The target is a poly(A) polymerase from Eubacteriales, or possibly one domain of it: MQLKEHCNLEDFLKKTKECNSKVTFETSEGDILAMQSTLCQFIFVSLRHQPALLYGGKIQCEDENDYEVLKEFLH

The starting design is a 94-residue minibinder: SAELQRQIDAMVEFFRENGADEIADEFRERAERIISEGSVEAMRRYADEALAGSRDFARLAPEMKNPRLKELHIQAAEYSGRFGRAMREYADNQ

Backbone model:
Amino acid sequence: MQLKEHCNLEDFLKKTKECNSKVTFETSEGDILAMQSTLCQFIFVSLRHQPALLYGGKIQCEDENDYEVLKEFLH
Amino acid sequence: SAELQRQIDAMVEFFRENGADEIADEFRERAERIISEGSVEAMRRYADEALAGSRDFARLAPEMKNPRLKELHIQAAEYSGRFGRAMREYADNQ
């Protein structure tokens, strides 16, 4: 699933802390960021300046139920 | 110390330049609180955390396929490393 273009990235990252499994962001080129890593959270937020990377990538949840937790940010 | 304050300011500017204002504010607040509390152990723990983060950014940078992501990892490693070393030196002189 992909991020909605109007979502608040900081709020999204806070919501990933409520997830029960690993949540990753993968770019179309195959670069992977772990959303629950503080290190990767800075990198992910910086992608607001690279919208093609941000909105062209995918959010992936290890547990299918975590998509429900994040669904307000995804399409 | 003047050097530690310079590295805090540099890290904050780096975060803000990359659109991460909330992370910048949280970083400054935490760093200033630890200094104000005067706990050498907390200062060393923060320095170690920053140095570990620096090594992780540097390790990941060559794996990035996107050149902007690669550059960002390299820069983050440099800033986190400079801050970590400055905080450790400050703690060691207390």
């Amino acid at each position: 699933m992909q991020l909605k273009e109007h979502c608040n990235l900081e709020d999204f990252l806070k919501k990933t802390k409520e997830c029960n499994s690993k949540v990753t962001f993968e770019t179309s080129e195959g670069d992977i960021l772990a959303m629950q890593s503080t290190l990767c959270q800075f990198i992910f937020v910086s992608l607001r300046h690279q919208p093609a990377l941000l909105y062209g990538g995918k959010i992936q949840c290890e547990d299918e139920n975590d998509y429900e937790v994040l669904k307000e940010f995804l399409h | 110390s003047a050097e530690l304050q310079r590295q805090i300011d540099a890290m904050v500017e780096f975060f803000r330049e990359n659109g991460a204002d909330e992370i910048a504010d949280e970083f400054r607040e935490r760093a200033e609180r630890i200094i104000s509390e005067g706990s050498v152990e907390a200062m060393r723990r923060y320095a170690d955390e920053a140095l570990a983060g620096s090594r992780d950014f540097a390790r990941l940078a060559p794996e990035m396929k996107n050149p902007r992501l690669k550059e960002l990892h390299i820069q983050a490693a440099e800033y986190s490393g400079r801050f970590g070393r400055a905080m450790r030196e400050y703690a060691d002189n207390q």

The site has a hydrophobic centre, the target helix bearing L39, F42, I43 and L47. Around it lie the target's acidic E29 and D31, its R48 and Q50, and a helix carrying E10 and K14. All structures and outcomes here come from computation, not experiment. Each substitution is made in the best binder so far, called the template.

Binder A20 rests against target F42, and binder M64 against target D31, both from loops. Is A20->N with M64->Q a gain or a loss for binding? A large predicted loss. Both contacts survive, and Q64 adds a hydrogen bond to the backbone of target I32, but binder N18, K65 and R68 lose their packing. That may contribute, though neither substitution can be singled out.

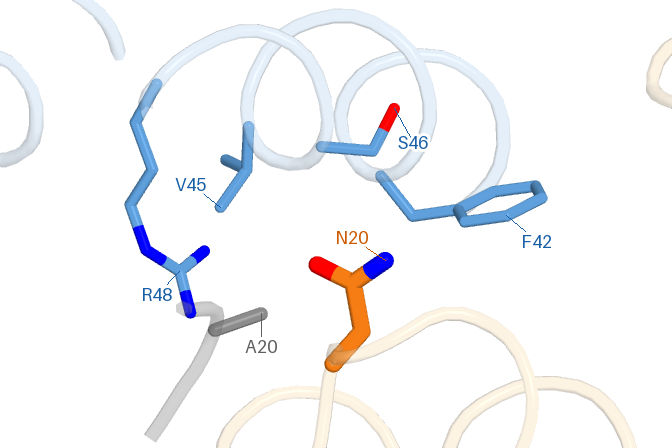
A20->N beside target F42, V45, S46 and R48, with the old side chain gray, the new one orange and target residues blue. Here and below, any dashes link polar atoms that lie close in one sampled model; the discussion ignores those that don't recur across predictions.

In the binder's first helix, E17 only grazes target H49, while L72 in its fourth lies against target F42 and I43. Does E17->M with L72->A weaken or strengthen the association? Neither, as modelled. M17 stays peripheral and A72 hardly reaches target I43, so the leucine's bulk seems dispensable in this pairing.

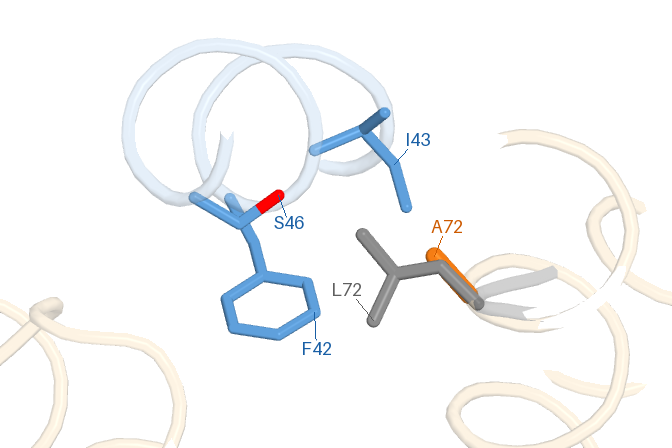
L72->A with target F42, I43 and S46.

Binder R68, in the fourth helix, leans on target Q50. Does R68->S favour or disfavour binding? It is predicted to do neither. The short serine gives up most of that contact, suggesting that it contributes little.

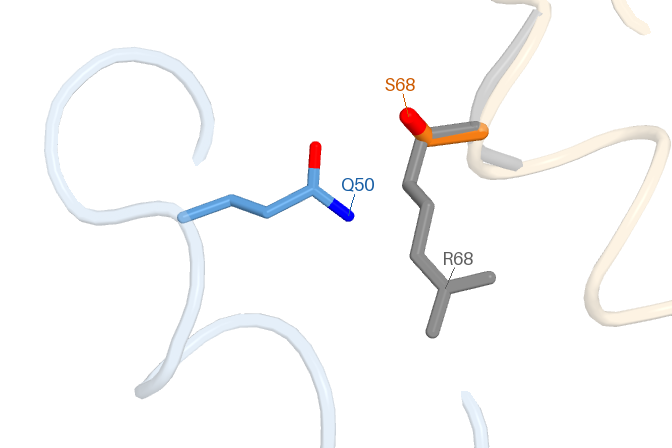
R68->S next to target Q50.

Would E17->S, at the binder position that skims target H49, be a gain or a loss? The prediction is a wash. Serine is as marginal a partner as glutamate, which fits a position at the edge of the interface.

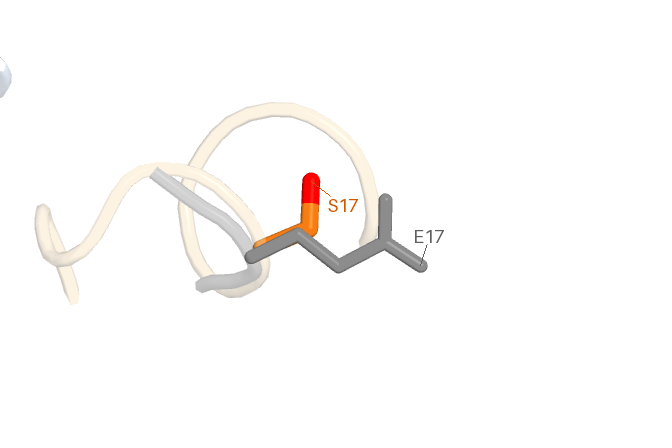
E17->S, with no target residue near enough to be drawn.

From the first helix, binder F14 meets target F42. Does F14->M weaken or strengthen binding? Computationally, it does neither. Methionine keeps the contact, and among several small shifts, binder N18 gains a backbone hydrogen bond to target S46 while binder A20 leaves target F42. A flexible hydrophobic chain can apparently stand in for the ring.

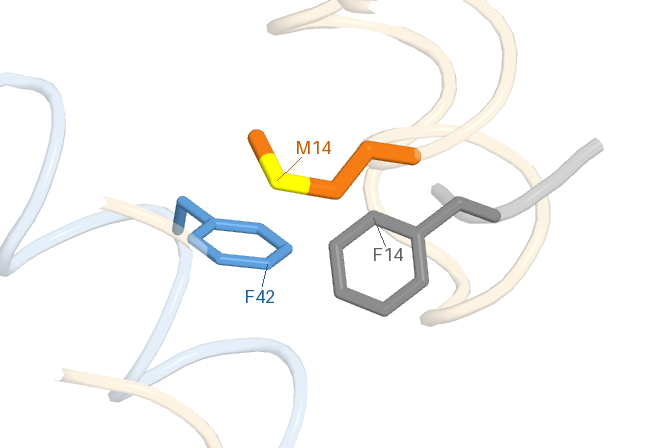
F14->M beside target F42.

Binder I23, in the second helix, touches target F42, and binder L69, in the fourth, touches target D31. Does I23->L with L69->T help or hinder? Predicted binding is about the same. L23 covers target Q41 and F42, while the smaller T69 only brushes target D31, I43, L47 and L53. Both substitutions may be tolerated, or their effects may cancel.

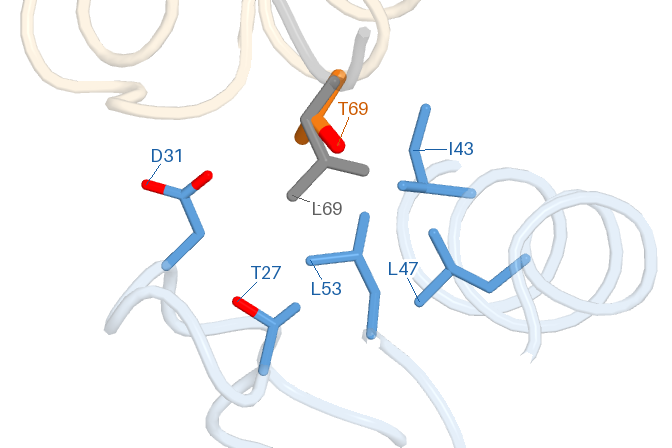
L69->T among target T27, D31, I43, L47 and L53.

The binder's loop residue N66 hydrogen bonds to target E29, makes a backbone hydrogen bond to target D31 and lies against target L53. Is N66->D a gain or a loss when paired with I23->V, beside target F42? A predicted loss. D66 keeps the backbone bond but loses the other contacts and puts a negative charge near target E29, while V23 scarcely reaches target F42. Repulsion, thinner packing or both could be responsible.

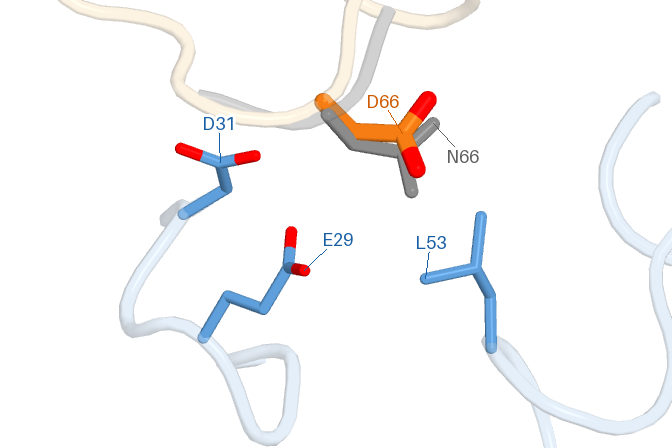
N66->D with target E29, D31 and L53.

Binder I23 and L72 both contact target F42, and L72 also meets target I43. Does I23->G with L72->F weaken or strengthen the association? It greatly weakens it in the prediction. Neither new residue sits snugly against target F42, and binder G19 loses its backbone hydrogen bond to target R48. Glycine removes a side chain and can destabilise a helix, while phenylalanine needs more room, but this design alone cannot separate the two.

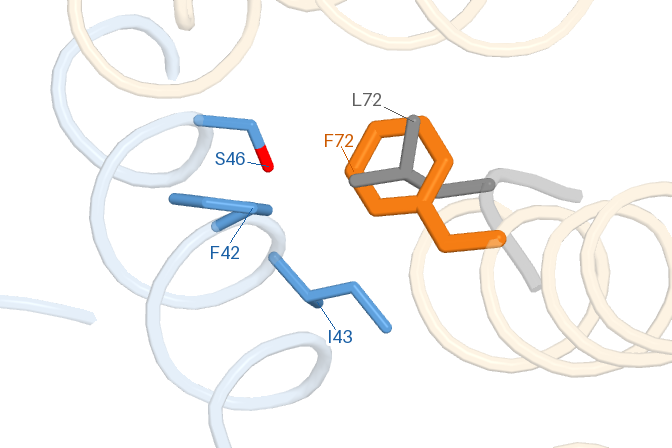
L72->F, from the paired design, with target F42, I43 and S46.

Along the binder's fourth helix, L69 touches target D31 and H73 touches target I43. Does L69->E with H73->K favour or disfavour binding? It strongly disfavours predicted binding. The binder can no longer be placed reliably, so its new contacts are unknown. An acid near target D31 and a charge against the hydrophobic target I43 are both plausible liabilities.

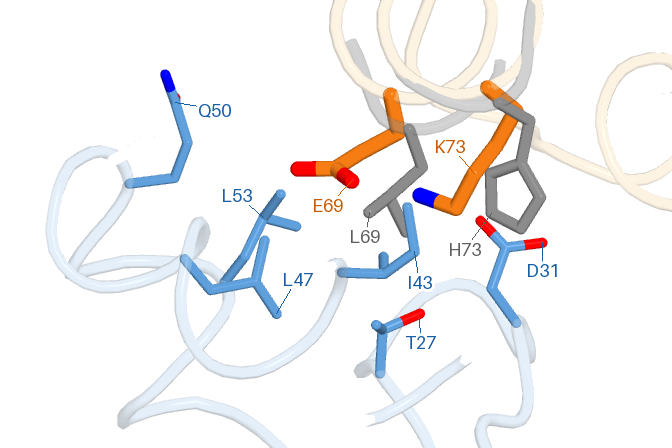
L69->E and H73->K laid onto the template's pose, with target T27, D31, I43, L47, Q50 and L53.

Is A20->E, in the binder loop that rests on target F42, a gain or a loss? Seemingly neither, as computed. E20 lies along target F42 and V45 and forms a salt bridge with target R48. It also approaches the like-charged target E10, and binder G19 loses its backbone bond to target R48, so benefits and costs may balance.

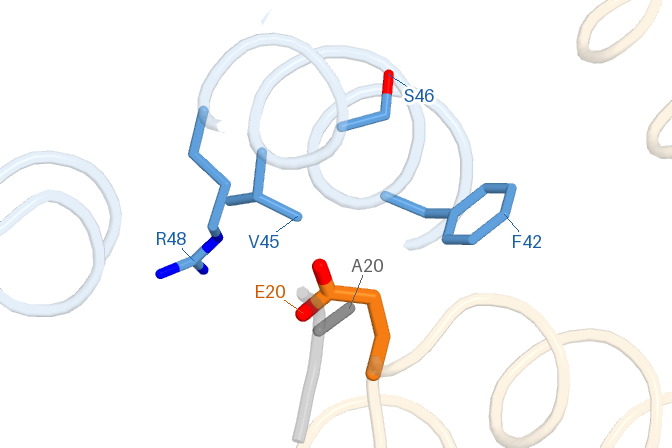
A20->E among target F42, V45, S46 and R48.

Binder L72 sits against target F42 and I43. Does L72->F alone weaken or strengthen binding? It sharply weakens the modelled association. The ring contacts target I43 and S46 but no longer target F42. Since the design with alanine here also gives up that contact at no evident cost, the likelier problem is a ring too bulky or rigid for the space.

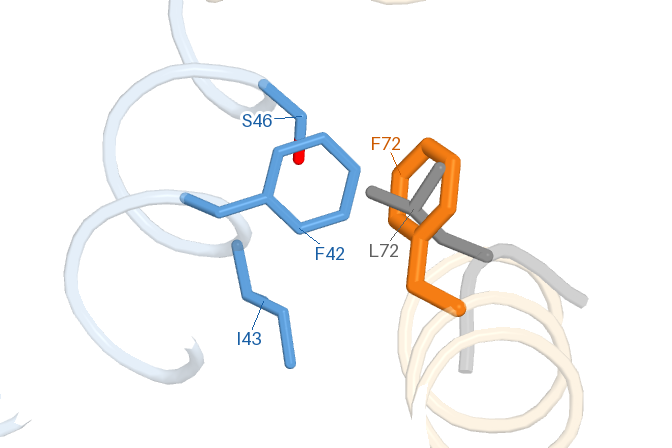
L72->F alone, with target F42, I43 and S46.

Binder F14 contacts target F42, while binder E22, in the second helix, lies against the similarly charged target E10. Does F14->L with E22->A favour or disfavour binding? Neither, according to the prediction. Leucine preserves the hydrophobic contact, and alanine largely withdraws from target E10. Any relief from repulsion may be small, or offset by lost packing.

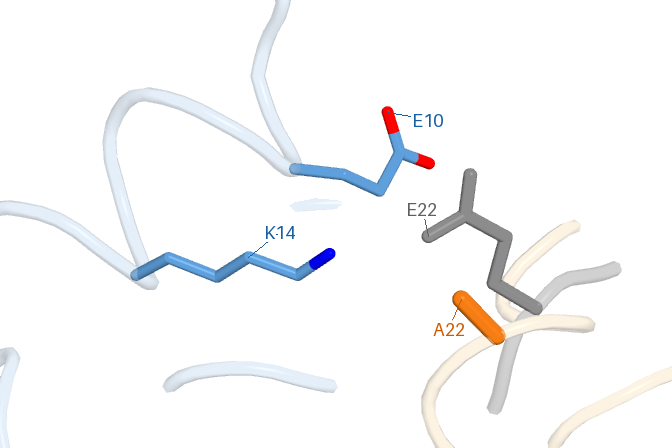
E22->A near target E10 and K14.

Binder N66 bonds to target E29 and D31 and touches target L53. Is N66->M a gain or a loss? A computed loss. Methionine lies against target T27, E29 and L53 and retains the backbone bond to target D31, but the hydrogen bond to target E29 is gone. In this template, added packing apparently cannot replace that polar contact.

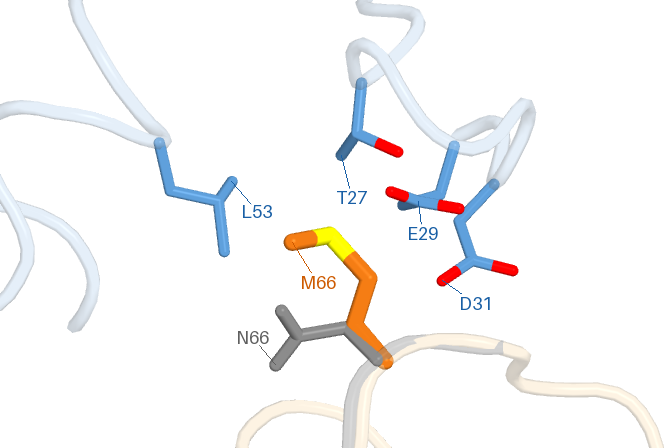
N66->M with target T27, E29, D31 and L53.

Binder N66 is the hydrogen-bond partner of target E29, and binder L69 rests on target D31. Does N66->D with L69->I weaken or strengthen the association? It is predicted to do neither. D66 again faces a like charge, but I69 settles against target L47 and L53, and binder R68 gains a hydrogen bond to target Q50. These contacts may compensate for the aspartate, or its earlier partner, I23->V, may have been the costlier substitution.

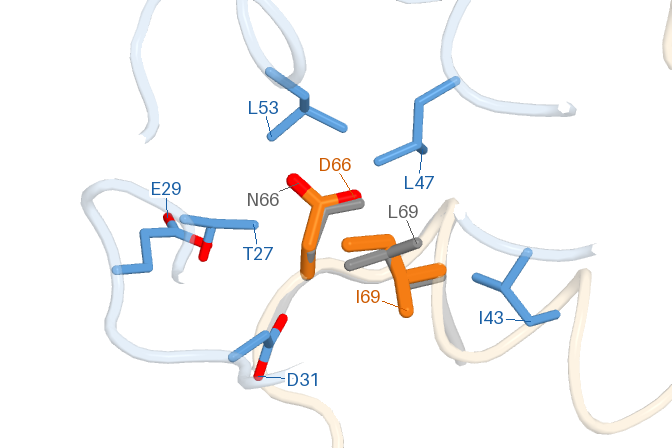
L69->I and N66->D with target T27, E29, D31, I43, L47 and L53.

Binder M64 lays an uncharged chain against target D31. Does M64->R favour or disfavour binding? It favours predicted binding, and this design replaces the starting sequence as the template. Arginine keeps the packing, adds a salt bridge to target D31 and hydrogen bonds to the backbone of target I32. Glutamine makes that backbone bond too, in a much poorer paired design, so the complementary charge is the likelier advantage.

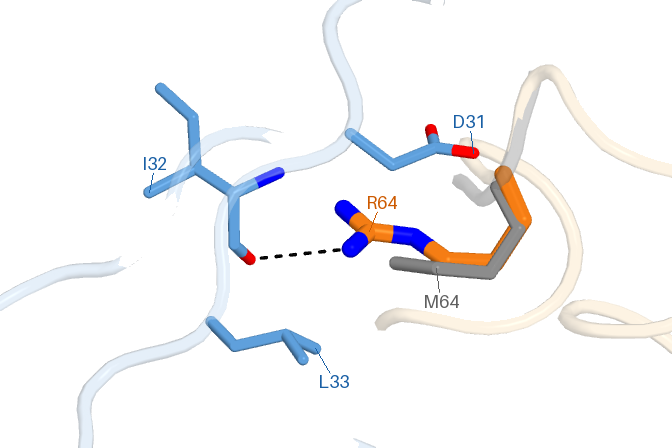
M64->R beside target D31, I32 and L33.

With R64 in place, binder F14 still meets target F42. Is F14->L a gain or a loss here? The modelled result is a wash. Leucine holds the same contact, further evidence that a hydrophobic side chain here need not be aromatic.

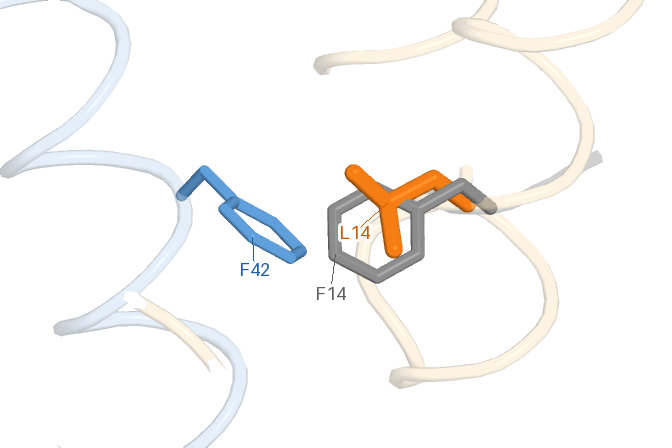
F14->L next to target F42.

In the current template, F57 in the third helix contacts target L39, C40 and I43, and binder L69 contacts target D31 and L47. Does F57->Q with L69->I weaken or strengthen binding? It strengthens the predicted association, and both substitutions join R64 in the template. Q57 retains only target L39, I69 sits against target I43 and L47, and binder R64 loses its salt bridge, so that bridge is evidently not essential. Isoleucine may suit the hydrophobic patch better, but neither substitution is tested alone, and the contacts do not fully explain the gain.

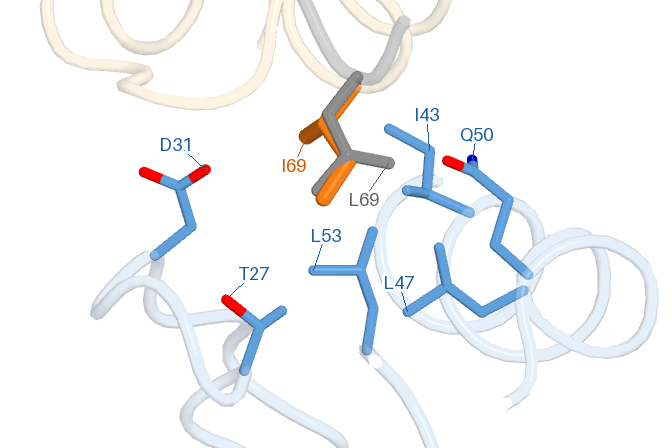
L69->I among target T27, D31, I43, L47, Q50 and L53.

Binder E22 now touches target E10 and forms a salt bridge with target K14, while binder S54, in the third helix, has no consistent partner. Does E22->Y with S54->A favour or disfavour binding? Neither, as computed, so the template stands. Tyrosine lies against target E10 and K14, perhaps making up for the lost bridge, and A54 just grazes target L39.

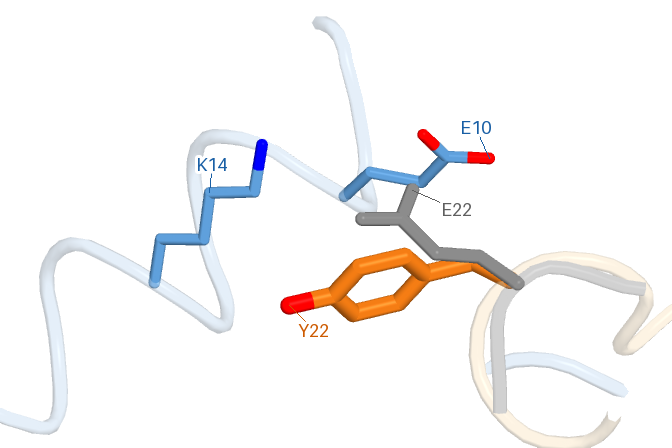
E22->Y with target E10 and K14.

The best design overall carries F57->Q, M64->R and L69->I, and has a confidently predicted interface that ranks above the starting one: SAELQRQIDAMVEFFRENGADEIADEFRERAERIISEGSVEAMRRYADEALAGSRDQARLAPERKNPRIKELHIQAAEYSGRFGRAMREYADNQ

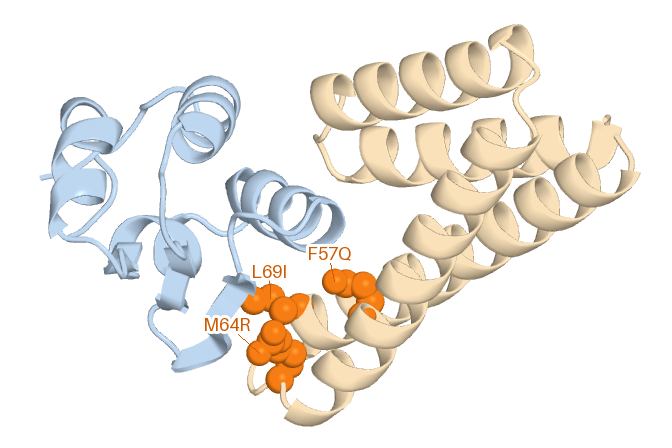
The final complex, with the target pale blue, the binder pale orange and the side chains that differ from the start as orange spheres.

The predictions favour a binder that covers the target's hydrophobic helix with well-fitting side chains. Binder F14, F15, N18, A20 and I23 surround target F42, while binder I69, L72 and H73 cover target I43. Position 14 accepts phenylalanine, leucine or methionine, and position 23 fares best with isoleucine or leucine. Position 72 suits leucine and appears to tolerate alanine. Isoleucine at 69, reaching target L47, is favoured together with glutamine at 57, beside target L39.

At the target's acidic edge, the predictions favour polar partners: arginine at binder position 64 for target D31 and the I32 backbone, and asparagine at 66 for target E29. Binder positions 17, 22 and 68 look more forgiving.

The clearest things to avoid are phenylalanine at binder position 72 and, less severely, methionine at 66. Paired substitutions also warn against shrinking residue 23, combining N20 with Q64, and placing glutamate at 69 with lysine at 73.